Student: The target is a PID domain-containing protein from Caenorhabditis.

Target sequence: MSAVYLGVEEIGAEIQCKSSNRSLEEKLIEQIENQQLCGKIKRSSNDPKNEILIEISKFGLKIVHRKSSDVILRVPLLQLVVFTTFNDGYGKTNAIILESSEKRFKCHLVQFATDADASKMCKMVQGCFQEAEEARMLLDNTEPPSPSNPELFHK

Starting minibinder: MSESEEFFSILEKELQKYAPLSKQIAVELLERIANGEELSEEEKFFFIDFGEYLDKAAEKLKKAGKLSPEFEELRQKVKKVVEEIKQ

In silico complex, binder last:
Amino acid sequence: MSAVYLGVEEIGAEIQCKSSNRSLEEKLIEQIENQQLCGKIKRSSNDPKNEILIEISKFGLKIVHRKSSDVILRVPLLQLVVFTTFNDGYGKTNAIILESSEKRFKCHLVQFATDADASKMCKMVQGCFQEAEEARMLLDNTEPPSPSNPELFHK
Amino acid sequence: MSESEEFFSILEKELQKYAPLSKQIAVELLERIANGEELSEEEKFFFIDFGEYLDKAAEKLKKAGKLSPEFEELRQKVKKVVEEIKQ
Repeated sequence: MSAVYLGVEEIGAEIQCKSSNRSLEEKLIEQIENQQLCGKIKRSSNDPKNEILIEISKFGLKIVHRKSSDVILRVPLLQLVVFTTFNDGYGKTNAIILESSEKRFKCHLVQFATDADASKMCKMVQGCFQEAEEARMLLDNTEPPSPSNPELFHK
Repeated sequence: MSESEEFFSILEKELQKYAPLSKQIAVELLERIANGEELSEEEKFFFIDFGEYLDKAAEKLKKAGKLSPEFEELRQKVKKVVEEIKQ
């Protein structure tokens, strides 16, 4: 999917607000928007260096530079904590991508070229989550039987 | 543990929900390797990343007394592939 890379912010403990009415995703969006207000993260970019392609598969999320195809970012599924989209208030659709590495959490901000691309990307991410749930269910059915759990046996 | 450490620990636990899919992928790729197939660049990076996950998980499971032979066997098979990739 075509997109523009707007920036990255490391997420610290301050994100854990005890407010019960806000999800992690909502808190991340608020923090990112605050960084845009202070100028640490871009709101938009026409710089060709920030033009990217985003892909998601069973191997994870990959971001490449559009013209060079150089890999900018790789996030294995085991390190992809959050992928969520939101409207930027100016008619564009952004996504936040929260990754975990070495007990550090980084939140990347990207802006899709079209809302259709954003919706397609969300569907592909949801497909990866569904595949993960199916694999978990298969693993549970192949667990070795134990004397205390005879319902795992099939005839 | 501090509240901040608890928060990050919860996030790390959420990532474990992808481990069954990663295991399924690894088993499929190990079978393809045994049949003489070469790894793509994406498959090489997958093994490196999954190997690191398995190593960290094994340390935690060993400390908890929950390290199974099946887990260790998978970890060793993945580790061997990673070593061959790095040659």

Tutor: The structures are computed, so every effect on binding is a prediction rather than a measurement.

Student: The first trial is E12S, in the binder's first helix, where E12 grazes the target's K103 and F105. Is the variant predicted to lose affinity?

Tutor: Yes, and it has no reliable placement on the target. Perhaps serine supports the helix less well, or the charge near K103 matters. The starting design remains the running best.

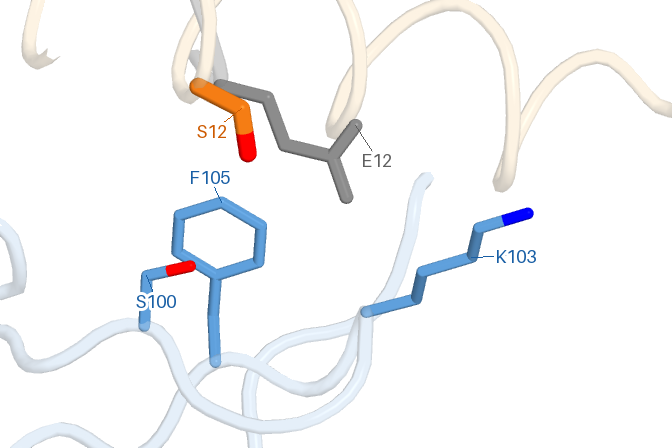
E12S near the target's S100, K103 and F105, with the old side chain gray, the new one orange and target residues blue. The close-ups each come from a single predicted structure, whose polar contacts are dashed; the text goes by what most predictions agree on, which may be fewer bonds.

Student: L15F changes a first-helix leucine lying against the target's L78, Q79, L80 and V81. I'm deciding whether to order it. Should it bind better or worse?

Tutor: Worse; predicted binding drops, and the docking becomes uncertain. The ring may be too bulky for that spot. L15 stays.

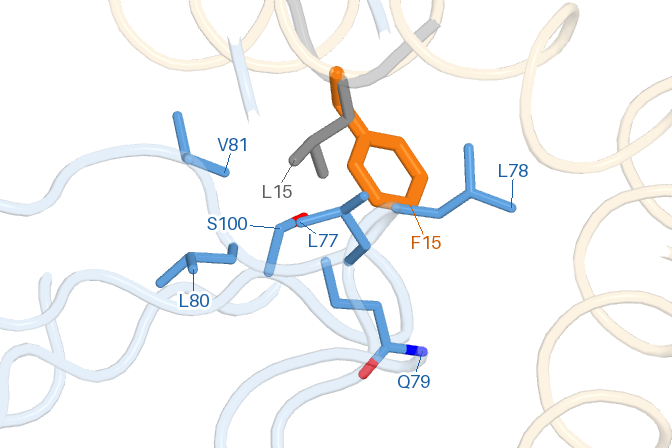
L15F with the target's L77 to V81 and S100.

Student: E70A is in the third helix, where E70 has no lasting target contact. Is it predicted to strengthen or weaken binding?

Tutor: To strengthen it, so it joins the running best. A70 makes no lasting contact either, but the binder shifts. Its L11 reaches the target's L98, Y18 reaches C128, and L15 trades L78 and L80 for S100, while L21 leaves A135. The effect looks indirect, and the contacts don't explain it.

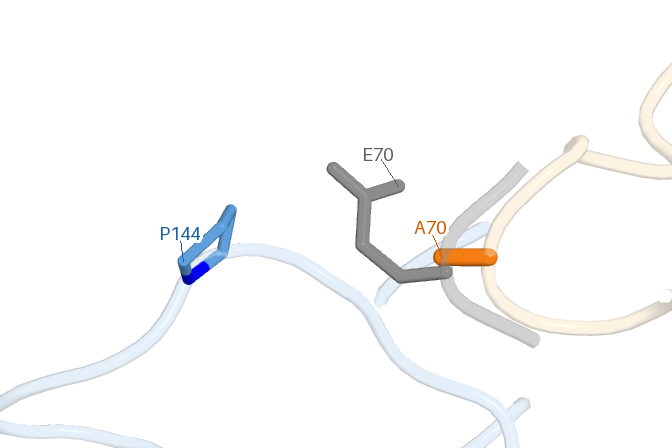
E70A with the target's P144.

Student: Next come L21Q and E42K. L21, in the first helix, rests on the target's E131 and A132; E42, in the second, rests on F59. Is affinity expected to fall?

Tutor: Yes, sharply, with no trustworthy complex, so neither is kept. Glutamine makes a hydrophobic contact polar, and lysine puts positive charge near the target's K62. Either could be responsible.

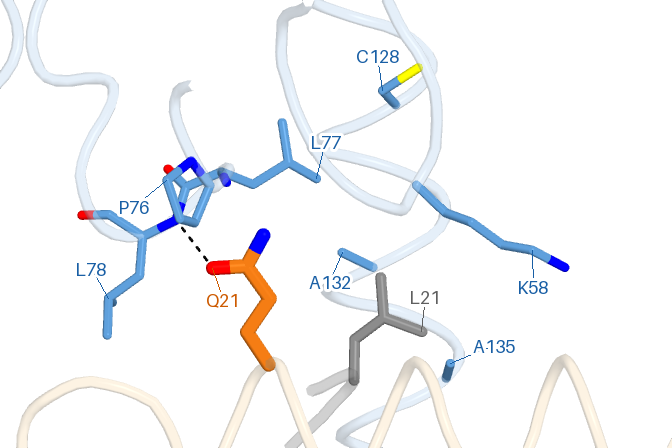
L21Q with target residues including L77, L78, A132 and A135.

Student: Take Y18I with F71Y. Y18, in the first helix, meets the target's L77, C128, F129 and A132, while F71, in the third, meets F153. Is predicted binding better or worse?

Tutor: Far worse, and the binder's position is unresolved. Isoleucine may fill that hydrophobic patch less well than a ring, but F71Y could also contribute. Both are dropped.

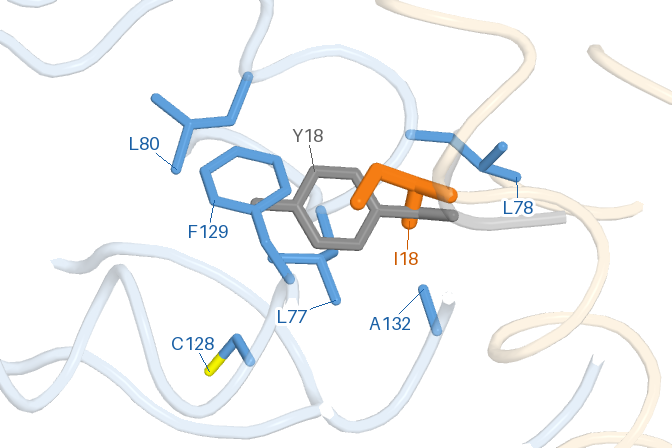
Y18I with target residues including L77, C128, F129 and A132.

Student: Now L11E with Y18F. Y18 has those same partners, and L11, on the same helix, touches the target's L24, V81, L98 and F105. Does modelled binding strengthen or weaken?

Tutor: It strengthens, and both carry forward. F18 keeps L77, F129 and A132, while E11 keeps only F105. The binder's E3 gains S19, L15 regains L78 and L21 regains A135, though F8 and L15 lose other contacts. Removing the hydroxyl may suit the hydrophobic patch, but this trial can't separate the changes.

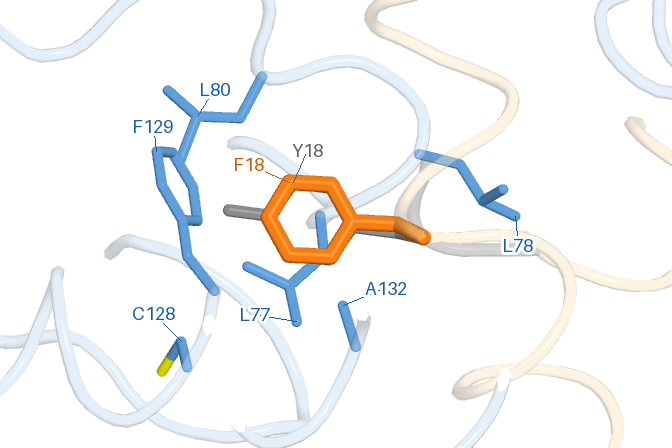
Y18F with target residues including L77, C128, F129 and A132.

Student: The next trial combines F8Y, K17R and E42D. F8, in the opening loop, brushes the target's Q16. K17, in the first helix, lies on F129. E42 touches F59 and forms a salt bridge with K62. Is affinity predicted to drop?

Tutor: No, it rises, and all three join the running best. The binder shifts, with Y8 meeting L24 and K27 and making a backbone-to-backbone hydrogen bond with I15. R17 keeps F129 and hydrogen-bonds to V81's backbone, and D42 keeps both partners. The new bonds may help, but no single change can take the credit.

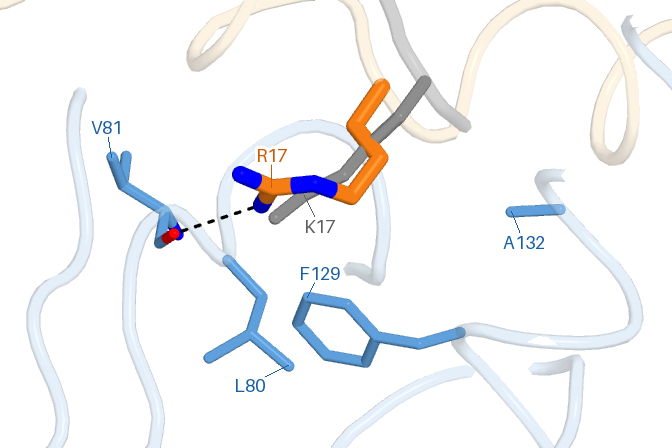
K17R with the target's L80, V81, F129 and A132.

Student: V27M changes a first-helix residue with no consistent target contact. If I order it, should I expect better or worse binding?

Tutor: Neither; predicted binding is about the same. M27 doesn't engage the target either, which probably explains it. V27 stays.

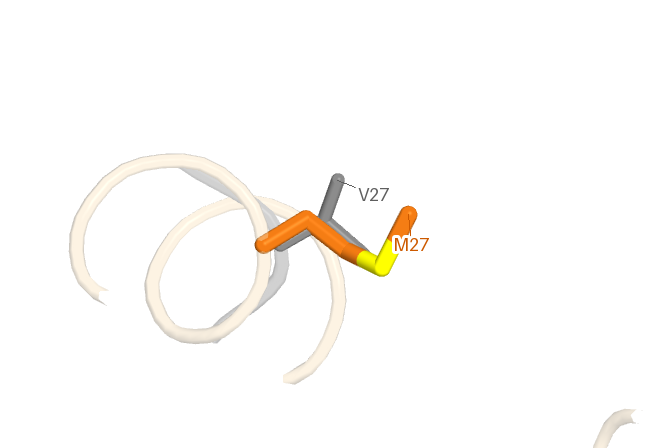
V27M, with no target residue close enough to draw.

Student: What about M1L with F46S? M1, at the binder's tip, has no regular partner, and F46, in the second helix, lies against the target's F59. Stronger or weaker in the prediction?

Tutor: Much weaker, with no dependable arrangement of the chains, so both are discarded. Serine can't replace the contact between aromatic rings, making F46S the likelier cause, though it isn't tested alone.

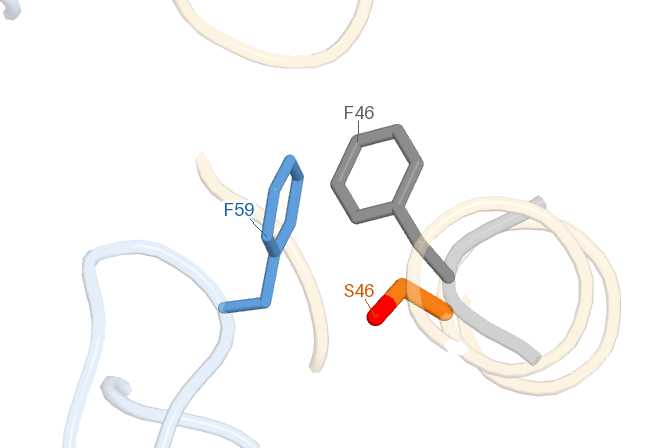
F46S with the target's F59.

Student: I25V shortens a first-helix side chain touching the target's K58. Does that cost predicted affinity?

Tutor: No, it's preserved. V25 touches K58 and F59, and the target's R74 switches its salt bridge from the binder's D49 to D42. Either branched hydrophobic residue seems adequate. The running best keeps I25.

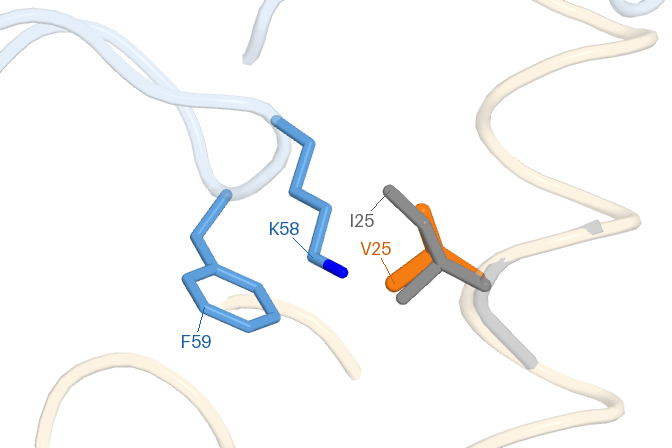
I25V with the target's K58 and F59.

Student: Consider Q16Y with F45Y. Q16, in the first helix, skims the target's S148 and E151; F45, in the second, sits against R74. Should the pair bind better or worse?

Tutor: Neither, by the prediction, and the pair isn't kept. Y16 only brushes S146, Y45 stays against R74, and the binder's F71 picks up F153. Either ring can apparently lie along that arginine.

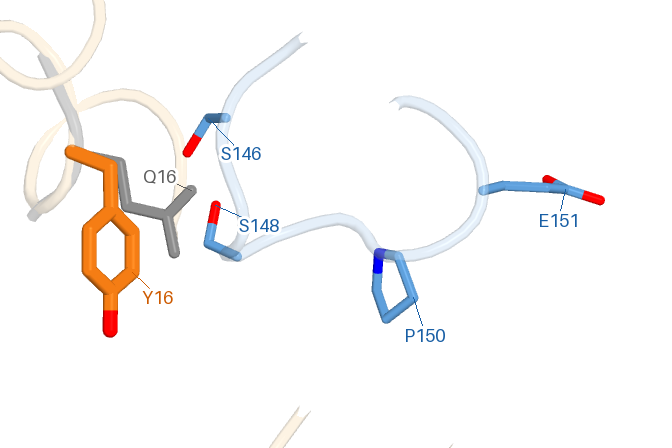
Q16Y with the target's S146, S148, P150 and E151.

Student: E14P puts proline early in the first helix, where E14 lightly touches the target's L24 and V81. Is it predicted to strengthen or weaken binding?

Tutor: To strengthen it, and it carries forward. P14 nestles against L78, Q79, L80 and V81. The binder's I10 trades I15 for Q16 and V81, and E11 takes over F105 contact from L15, while R17 loses its hydrogen bond. Proline often disrupts helices but is better tolerated near their start, and its nonpolar ring probably suits this surface better than a carboxylate.

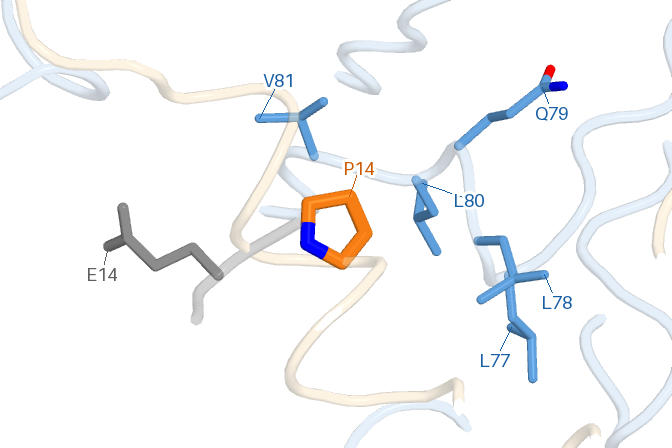
E14P, with the old binder laid onto the new pose, beside the target's L77 to V81.

Student: V27M returns with E41D, in the second helix. Neither original residue holds a target contact. Is affinity expected to suffer?

Tutor: No, it holds about level. Neither replacement engages the target, so there is presumably little to gain or lose. The running best stands.

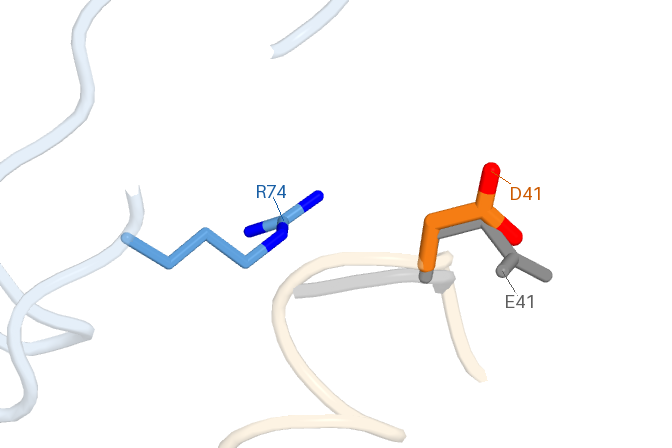
E41D with the target's R74.

Student: Then S22Q with D49N. S22, in the first helix, grazes the target's L78, and D49, in the second, rests on P76. Better or worse, if I order it?

Tutor: About the same in predicted binding, so neither is adopted. Q22 lies against L78 and hydrogen-bonds to K58's backbone. N49 keeps P76, which the binder's F45 also reaches. The new bond may only repay the cost of taking glutamine out of water.

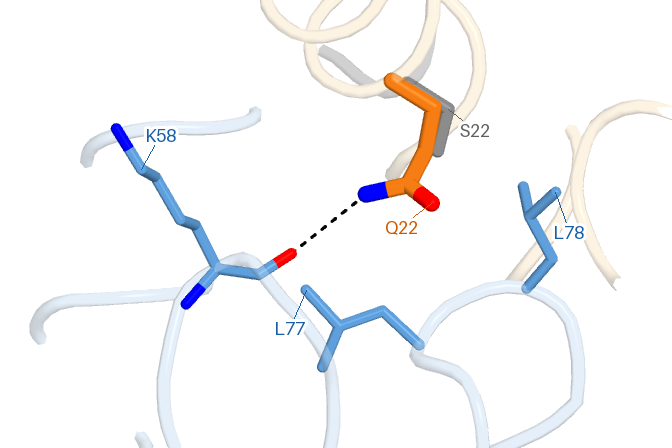
S22Q with the target's K58, L77 and L78.

Student: F18Y restores tyrosine where F18 contacts the target's L77, F129 and A132. Does computed binding strengthen or weaken?

Tutor: It weakens greatly. The binder shifts, and Y18 keeps L77 and A132 but loses F129. Tyrosine is accommodated in earlier designs, but its hydroxyl seems a poor fit for this hydrophobic patch. That suggests Y18F contributes to the earlier gain with L11E. F18 stays.

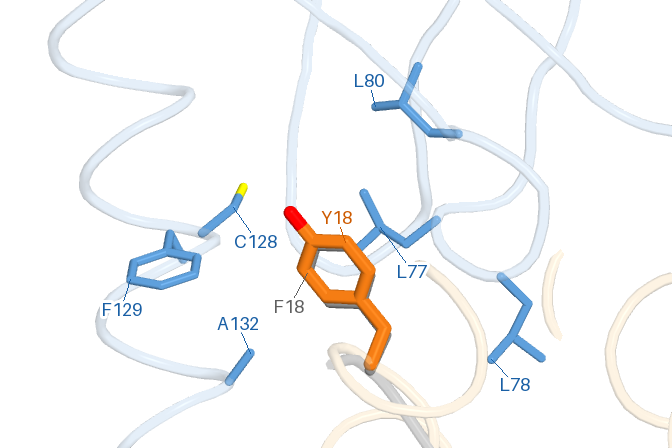
F18Y with target residues including L77, F129 and A132.

Student: Now D49N comes alone, with D49 against the target's P76. Is there a predicted loss of affinity?

Tutor: No, it's preserved. N49 still touches P76, and the binder's F45 adds V75 and P76. The charge appears dispensable, though the running best retains D49.

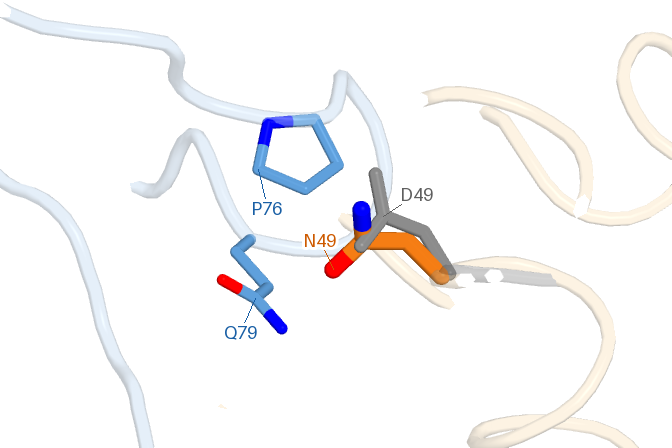
D49N with the target's P76 and Q79.

Student: F7L is in the opening loop, where F7 just reaches the target's Q16. Should I expect better or worse binding?

Tutor: Neither; the prediction is about the same. L7 settles against A13 and Q16, while the binder's L61 loses P150. The ring seems unnecessary, but the change isn't kept.

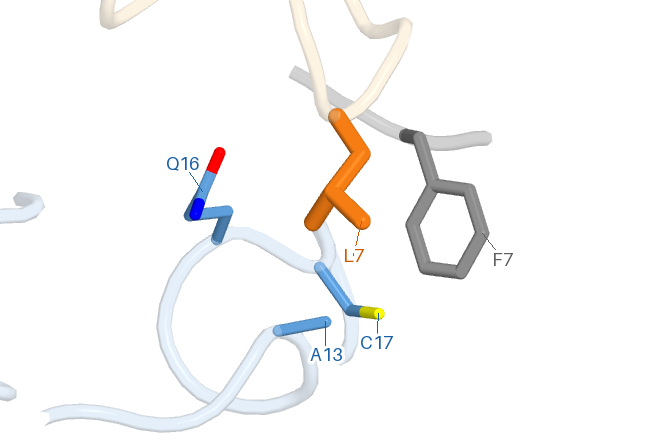
F7L with the target's A13, Q16 and C17.

Student: Which design is best overall?

Tutor: The one carrying F8Y, L11E, E14P, K17R, Y18F, E42D and E70A. Its predicted binding is far better than the start's, and its interface is modelled with confidence.

Final sequence: MSESEEFYSIEEKPLQRFAPLSKQIAVELLERIANGEELSEDEKFFFIDFGEYLDKAAEKLKKAGKLSPAFEELRQKVKKVVEEIKQ

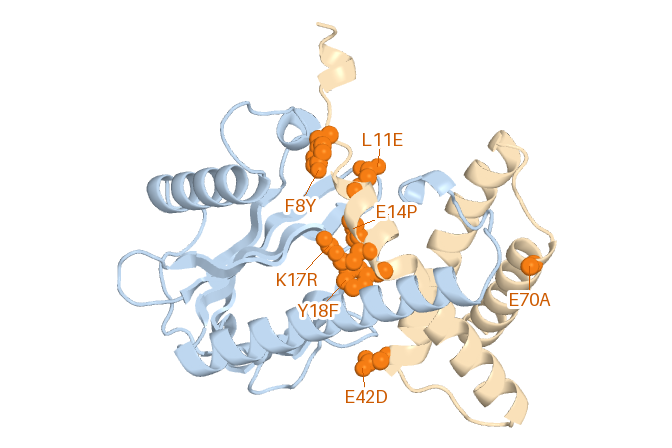
The whole final complex, with the target pale blue, the binder pale orange and side chains that differ from the start as orange spheres.

Student: So what does this target want from a binder?

Tutor: The predictions favor a largely hydrophobic face on the first helix. The binder's P14 and L15 cover the target's L78 to V81 stretch, and F18 sits on L77, F129 and A132. Beside them, I10 meets L24, V81 and F105, while P20 and L21 lie along the target helix running from E131 to L139.

On the second helix, they favor an aromatic residue at 46 against the target's F59 and an acidic one at 42 near K62 and R74, though that evidence comes from combined changes. At the edges, the binder's K23 and K56 pair with the target's E143 and E102. Positions 7, 25, 27 and 49 tolerate the replacements tried.

The predictions argue against tyrosine at 18, phenylalanine at 15 and serine at 12. Less certainly, they also argue against isoleucine at 18, a polar residue at 21 or 46, and positive charge at 42.